Engineer: The target is a Bacillus protein annotated as a sublancin immunity protein SunI-like PH domain-containing protein, possibly just one domain of it. The binder is a nanobody, numbered sequentially along its chain.

Target: MTVEIMDNEDFIILKWQLSHIEIPKNDILSIKQDDTYAGDPSATVRLGFPYASTDRLLIETRHDKYLVFTNESPKFLRILQTEVK

Starting nanobody: EVQLVESGGGLVEAGGSLRLSCVASGLTLSDYSMAWFRQVPGQEREFVSHIWWKYDITYYADSVKGRFTISRDNAKNAMYLQMNELKPDDTAVYYCAAIPNNVILRKNSDGYDFWGQGTQVTVSS

A model of the two together, with the target as the first chain:
């Protein structure tokens, strides 16, 4: 069970349990890897569980700070490279 | 002591090209994400381009996309910005900056650990 990461032309789409979140790609201000187990406590939106996750991605936008516990960091990075390039 | 030194700026006519270099001493660029910012007097530093060295993943501001190319050479401990199809609006002081490599992308100028002194690019019409 992991956070599902998808995109369309304008949005990054995050699905977790009943949550469906669309982040406009142009709203993204920063992305970093968080090396702590529980992740940055200042995140306003938290998706996934720390156990069984290899990566913690902290995505800062104009409005929210998303912490995503994921095993799919390479897929997410590929999506970003394709759309920002 | 850490230093980032930009070079390659100058005066160029619109439509021309320039190649900026950023050479580091006191740090190994492969341990960092690197960015180019630019600044016009009286304005905030504007994001131009970013490279996450770990996978050579690059990002560009919309205003330069397709015209500018960021690259690096780990052996020379250097980063480059190839600027093609230059426009008068590209006139600015260009800065290179470094931030730890756990940062995949940062478009805001705050939070960068190291900055160069800048190189002037002037594009005449």
């Amino acid at each position: 069970m992991t956070v599902e990461i998808m995109d369309n032309e304008d949005f990054i789409i995050l699905k977790w349990q009943l949550s469906h979140i669309e982040i406009p790609k142009n709203d993204i201000l920063s992305i970093k890897q968080d090396d702590t187990y529980a992740g940055d406590p200042s995140a306003t939106v938290r998706l996934g569980f720390p156990y069984a996750s290899t990566d913690r991605l902290l995505i800062e936008t104009r409005h929210d700070k998303y912490l995503v516990f994921t095993n799919e960091s390479p897929k997410f990075l590929r999506i970003l490279q394709t759309e920002v390039k | 002591e850490v230093q980032l030194v930009e070079s390659g700026g100058g005066l160029v006519e619109a439509g021309g090209s320039l190649r900026l270099s950023c050479v580091a001493s006191g740090l190994t660029l492969s341990d960092y994400s690197m960015a180019w910012f630019r600044q016009v007097p009286g304005q905030e530093r504007e994001f131009v381009s970013h490279i996450w060295w770990k996978y050579d993943i690059t990002y560009y501001a919309d205003s330069v996309k397709g015209r500018f190319t960021i690259s690096r050479d780990n052996a020379k401990n250097a980063m480059y910005l190839q600027m093609n199809e230059l426009k008068p609006d590209d006139t600015a002081v260009y800065y290179c900056a470094a931030i730890p490599n756990n940062v995949i992308l940062r478009k805001n100028s705050d939070g960068y650990d190291f900055w160069g002194q800048g190189t002037q690019v002037t594009v005449s019409s």

What does the site look like?

Analyst: It pairs a target strand, Leu29 to Gln33, with a helical patch around Leu77 and Leu80. The nanobody's CDR3 runs along the strand, making backbone hydrogen bonds through Asn102, Ile104, Leu105 and Lys107. Its CDR2 meets the helical side with Trp52, Tyr55, Ile57 and Tyr59. All structures and binding effects here are predictions rather than measurements, and may be mistaken.

Engineer: What does L105A do in CDR3?

Analyst: The modelled interface deteriorates sharply. Leu105 makes a backbone hydrogen bond with target Ile31, whereas the alanine variant has no reliable pose. Alanine has the same backbone groups, so the larger hydrophobic side chain probably helps seat the loop.

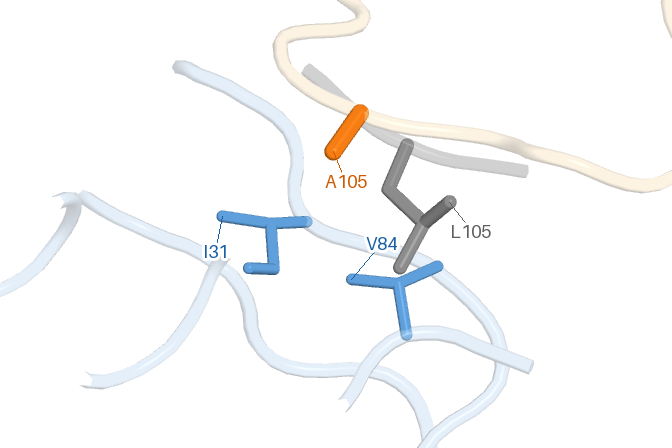
L105A near target Ile31 and Val84, with the old side chain gray, the new one orange and target residues blue. Throughout, dashed lines are the polar contacts of just the one model drawn; some don't hold up in repeat predictions, and the text doesn't count them.

Engineer: And P100S+L105M?

Analyst: The modelled interface improves, making this the baseline. Met105 keeps the backbone bond and adds packing against target Ile31 and Val84, plausibly through its flexible, nonpolar reach. Position 100 has no consistent contact either way. Binder Thr58 also gains a backbone hydrogen bond to target Gln81. The credit can't be divided between the mutations.

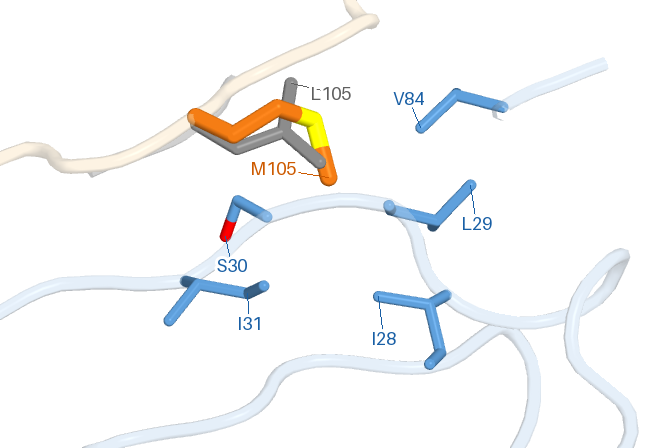
L105M beside target Ile28 to Ile31 and Val84.

Engineer: What about I57F+M105L+S109P?

Analyst: This improves the modelled interface, and all three carry forward. Ile57 touches only target Leu77, while Phe57 covers Leu77, Leu80 and Gln81, as a broad ring might on a hydrophobic helix face. Leu105 retains target Ile31 but loses Val84, and position 109 stays out of steady contact. The ring is a plausible contributor, but is not isolated.

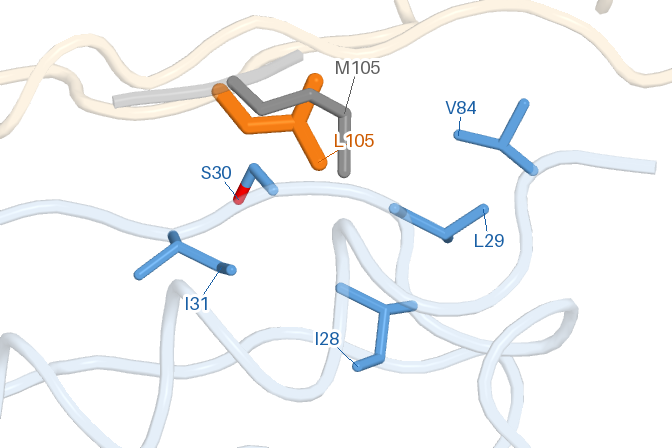
M105L beside target Ile28 to Ile31 and Val84.

Engineer: How does F57L+V103I+K107A fare?

Analyst: The modelled interface deteriorates greatly, leaving no trustworthy pose. The variant removes the ring at 57, enlarges Val103 against target Lys32, and truncates Lys107, which lies against target Ile28 and Leu29. Any of these could be responsible.

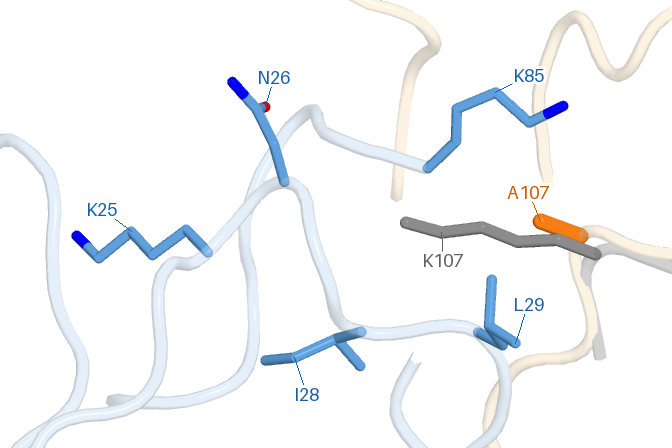
K107A with target Lys25, Asn26, Ile28, Leu29 and Lys85.

Engineer: Suppose we take W52M+F57W+I104Y.

Analyst: There is a large deterioration in the modelled interface. Met52 loses tryptophan's packing on target Gln33 and Leu77, and Trp57 only grazes the helix. Tyr104 keeps isoleucine's contacts and also reaches target Leu57, so the cost may lie in CDR2.

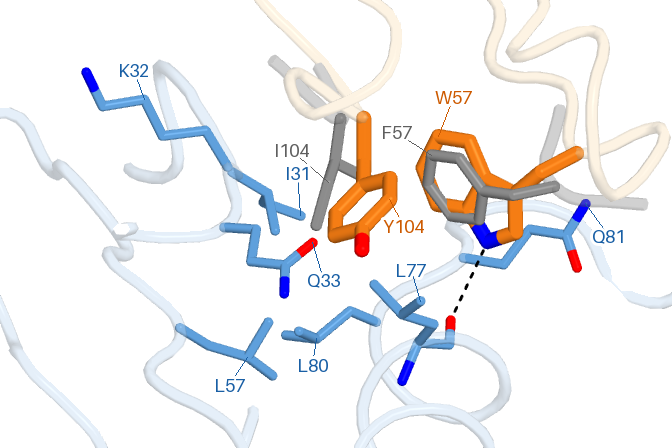
I104Y and F57W with target Ile31 to Gln33, Leu57, Leu77, Leu80 and Gln81.

Engineer: And Y59H+R106Y+N108Y?

Analyst: The modelled interface deteriorates severely, with no dependable pose. In the baseline, Arg106 rests on target Ser30, while Tyr59 and Asn108 merely brush the target. Those light contacts don't explain so large a loss.

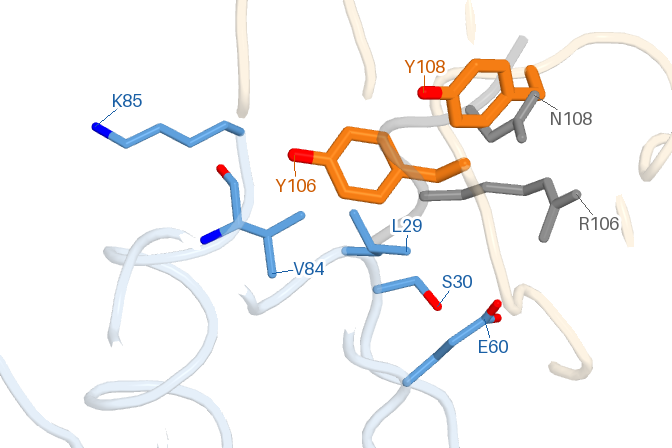
R106Y and N108Y near target Leu29, Ser30, Glu60, Val84 and Lys85.

Engineer: What about Y59D alone?

Analyst: The modelled interface deteriorates. Unlike the lightly touching tyrosine, Asp59 hydrogen-bonds to target Gln81, but the pose shifts. Binder Lys54 gains a salt bridge with target Asp55, while binder Trp52 and Leu105 lose their packing on target Leu77 and Ile31. The polar gains apparently don't repay the hydrophobic losses.

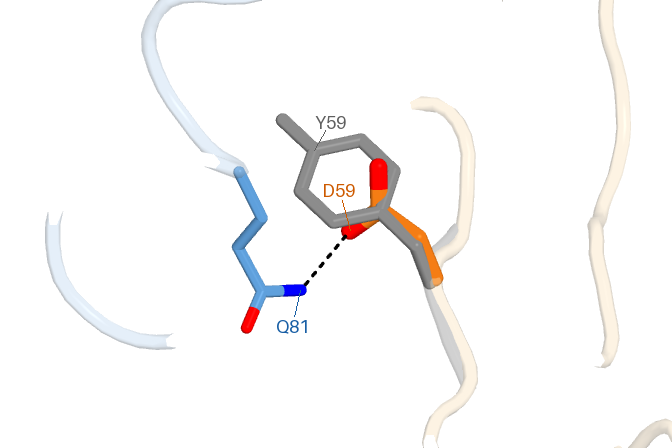
Y59D and target Gln81, with the old binder overlaid on the new pose.

Engineer: What happens with F57I+L105V?

Analyst: A steep deterioration of the modelled interface follows, and the pose becomes uncertain. Smaller, beta-branched side chains replace Phe57 on the helix and Leu105 on target Ile31. Isoleucine serves at 57 in the starting design, which casts some suspicion on valine.

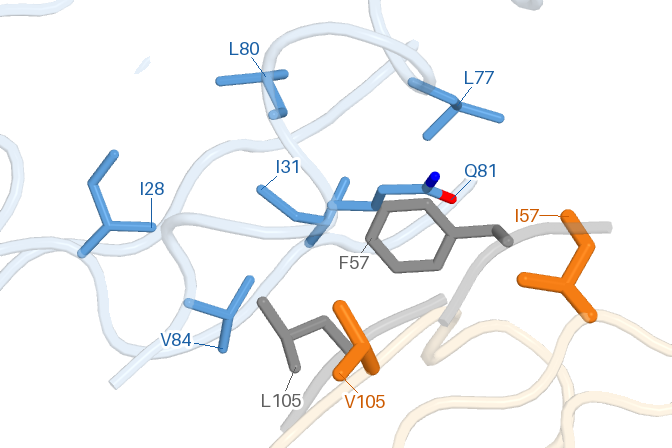
L105V and F57I with target Ile28, Ile31, Leu77, Leu80, Gln81 and Val84.

Engineer: And S33N+F57I+S100P?

Analyst: The modelled interface deteriorates heavily. Ile57 holds none of phenylalanine's helix contacts, and binder Tyr55 loses target Leu77. Binder positions 33, in CDR1, and 100 have no steady contact before or after, so any effect of theirs is probably indirect.

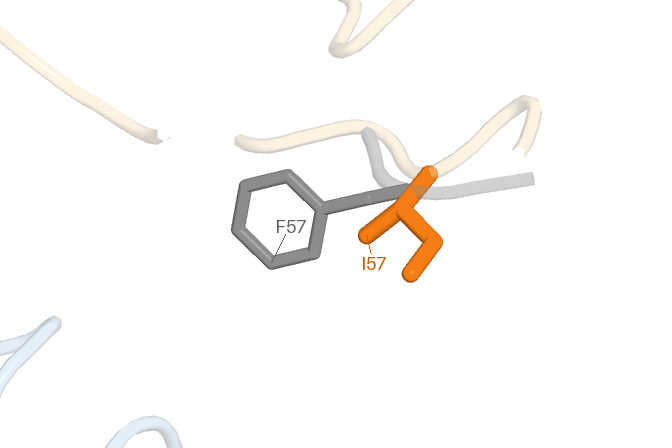
F57I with the old binder overlaid on the new pose, and no target residue near enough to draw.

Engineer: What does Y55R do?

Analyst: The modelled interface holds about level, so the baseline stays. Tyr55 lies against target Pro74 and Leu77, whereas arginine finds no lasting partner. That packing appears dispensable here.

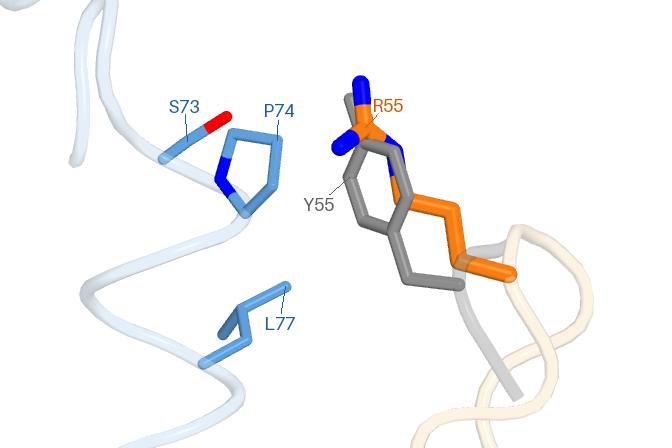
Y55R near target Ser73, Pro74 and Leu77.

Engineer: How about F57N+L105R?

Analyst: The modelled interface deteriorates drastically, with no credible pose. A polar amide replaces the ring on target Leu77 and Leu80, and a charge replaces the leucine on target Ile31. Burying either is likely to be costly.

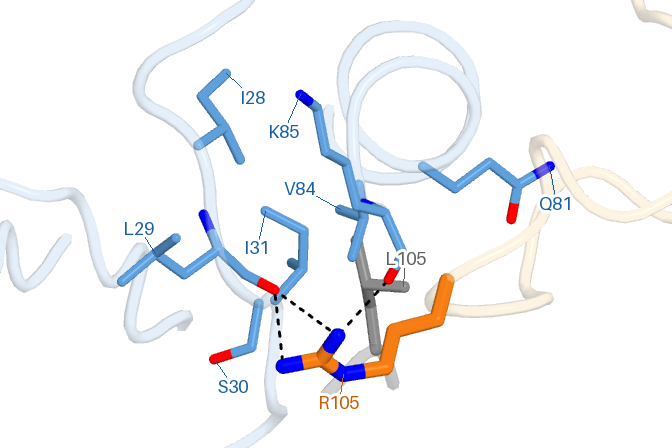
L105R with target Ile28 to Ile31, Gln81, Val84 and Lys85.

Engineer: And L105M by itself?

Analyst: The modelled interface improves, and this becomes the baseline. Methionine keeps leucine's backbone bond and packing with target Ile31, and adds target Ser30. Elsewhere, binder Tyr59 meets target Gln81, and framework Tyr60 and Lys65 engage target Thr82, though binder Val103 loosens from target Lys32. Methionine's flexibility may let the whole nanobody settle more closely against that side.

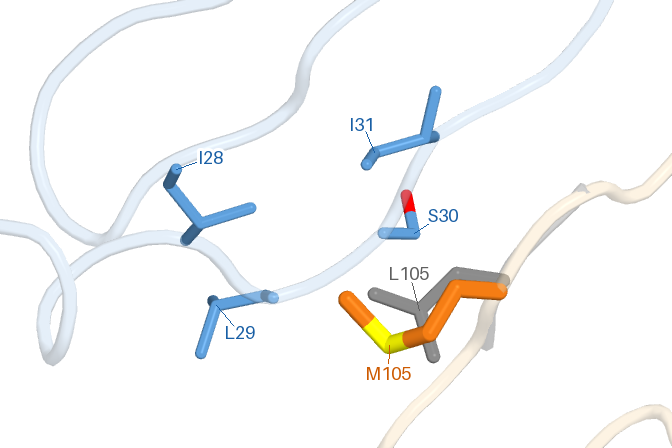
L105M beside target Ile28, Leu29, Ser30 and Ile31.

Engineer: What about F57G+Y59P?

Analyst: The modelled interface deteriorates sharply. Both rings lose their packing on the helical side, and their replacements scarcely reach target Gln81. The pose moves, breaking hydrogen bonds from binder Tyr60 and Asp62 to target Thr82 and Asn26. Glycine and proline may also disturb the CDR2 backbone.

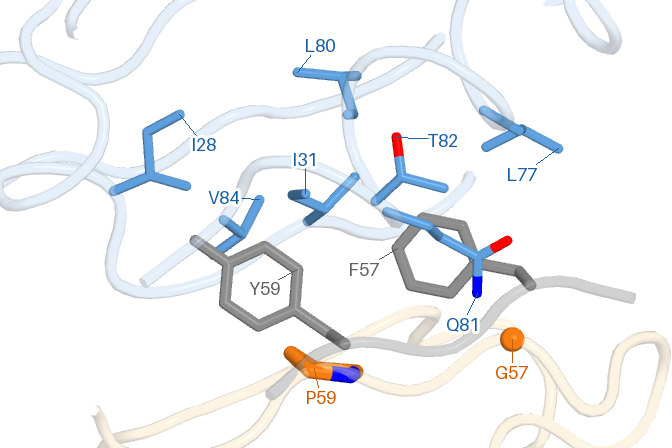
Y59P and F57G with target Ile28, Ile31, Leu77, Leu80 to Thr82 and Val84.

Engineer: And M105H+R106W?

Analyst: The deterioration of the modelled interface is large, and no reliable pose emerges. Both original residues lie on target Ser30, with Met105 also on Ile31. Two rigid rings may fit poorly where flexible chains follow the strand.

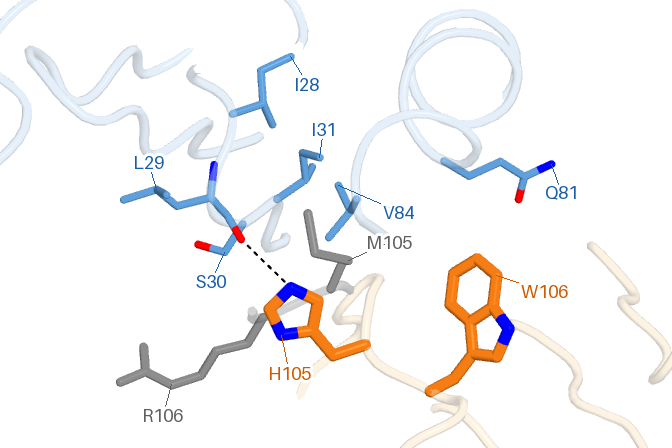
M105H and R106W with target Ile28 to Ile31, Gln81 and Val84.

Engineer: How does F57H+Y59M do?

Analyst: It makes the modelled interface deteriorate greatly. His57 keeps target Leu77 and Gln81 but misses Leu80, and Met59 only skims the Gln81 that tyrosine packs against. The pose shifts and the framework lets go of target Thr82 and Asn26. A smaller, more polar ring may suit this patch less well.

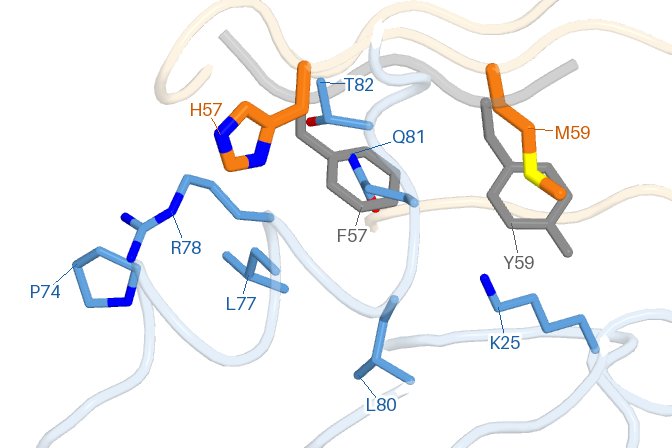
F57H and Y59M with target Lys25, Pro74, Leu77, Arg78 and Leu80 to Thr82.

Engineer: What about Y55D+N102H?

Analyst: The modelled interface deteriorates steeply. Asp55 loses target Pro74 and Leu77, while His102 keeps the backbone bond with target Gln33 but leaves Lys32. In the shifted pose, binder Trp52 loses target Leu77 and Phe57 loses Leu80. Since arginine is tolerated at 55, losing tyrosine's packing is unlikely to be the whole cause.

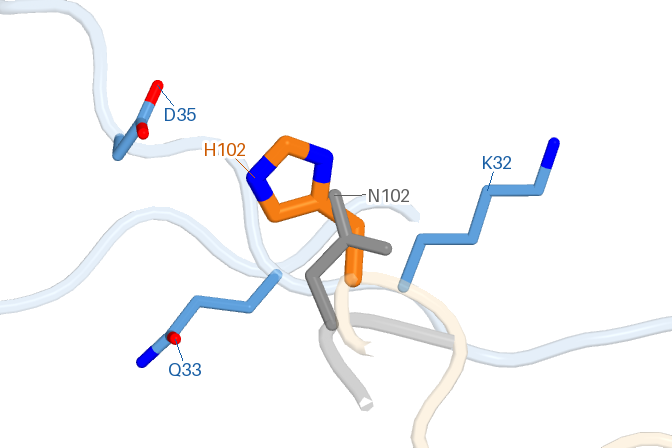
N102H beside target Lys32, Gln33 and Asp35.

Engineer: And Y55F+N102D+M105I?

Analyst: Here the modelled interface deteriorates severely. Phe55 keeps target Leu77 but not Pro74, and Asp102 stops packing on target Lys32 despite their opposite charges. Ile105 trades target Ser30 for Leu80, and the framework loses target Thr82. Both CDR3 positions keep their backbone bonds, so these alone seem insufficient.

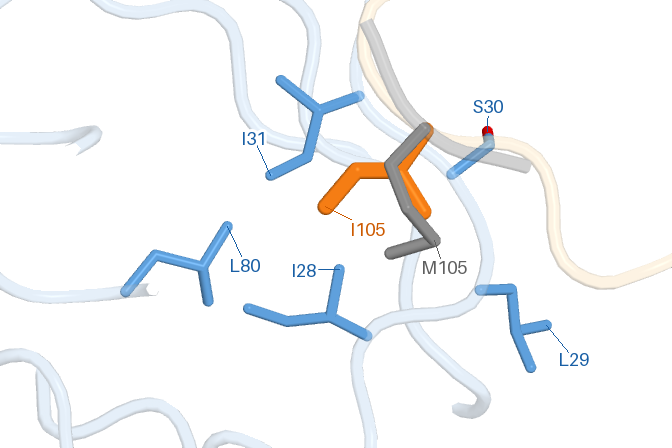
M105I with target Ile28 to Ile31 and Leu80.

Engineer: What does W52Y+F57I give?

Analyst: A large deterioration of the modelled interface. Tyr52 holds target Leu77 but not Gln33, and Ile57 exchanges target Leu80 for Arg78. Binder Tyr59 and Met105 gain contacts on the strand side, but these apparently don't compensate for the smaller side chains.

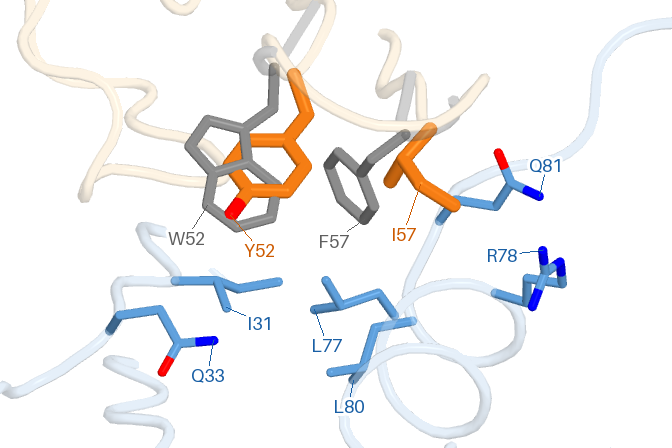
F57I and W52Y with target Ile31, Gln33, Leu77, Arg78, Leu80 and Gln81.

Engineer: And F57P+V103Y?

Analyst: The modelled interface deteriorates heavily. Tyr103 packs on target Ser30 and Lys32, where valine makes only glancing contact. However, Pro57 loses both target leucines, keeping just Gln81, and the framework detaches from target Thr82 and Asn26. Those losses probably outweigh the gain.

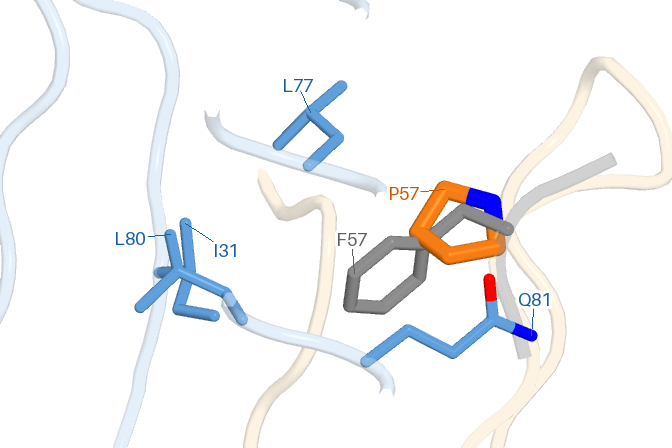
F57P with target Ile31, Leu77, Leu80 and Gln81.

Engineer: Which design comes out best overall?

Analyst: The one carrying I57F+P100S+L105M+S109P. Its modelled interface is greatly improved over the start, and its pose is predicted with confidence.

Its sequence: EVQLVESGGGLVEAGGSLRLSCVASGLTLSDYSMAWFRQVPGQEREFVSHIWWKYDFTYYADSVKGRFTISRDNAKNAMYLQMNELKPDDTAVYYCAAISNNVIMRKNPDGYDFWGQGTQVTVSS

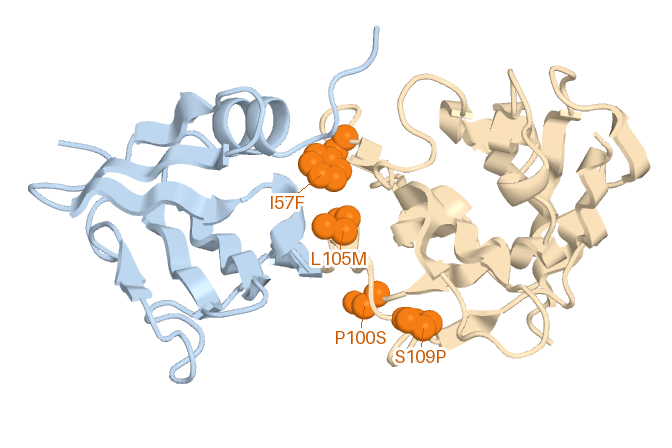
The whole final complex, with the target pale blue, the binder pale orange and side chains that differ from the start as orange spheres.

Engineer: So what does this target want from a binder?

Analyst: The predictions favor a CDR3 that pairs with the target strand through backbone bonds at 102, 104, 105 and 107, with hydrophobic Ile104 bridging target Ile31 and Leu77. Position 105 has the clearest evidence: a long, nonpolar side chain, with methionine ahead of leucine and alanine far behind. Beta-branched, charged and aromatic replacements there also fare poorly, though always alongside other mutations.

On the helical side, they favor Trp52 spanning target Gln33 and Leu77, Phe57 covering target Leu77, Leu80 and Gln81, and tyrosine over aspartate at 59. The cases for Trp52 and Phe57 rest on combined mutations. Binder position 55 tolerates arginine, and the best pose adds framework contacts with target Thr82 and Asn26. The predictions argue against shrinking the hydrophobic side chains at 52, 57 and 105, placing charge at 105, or gaining a polar contact at the expense of their packing.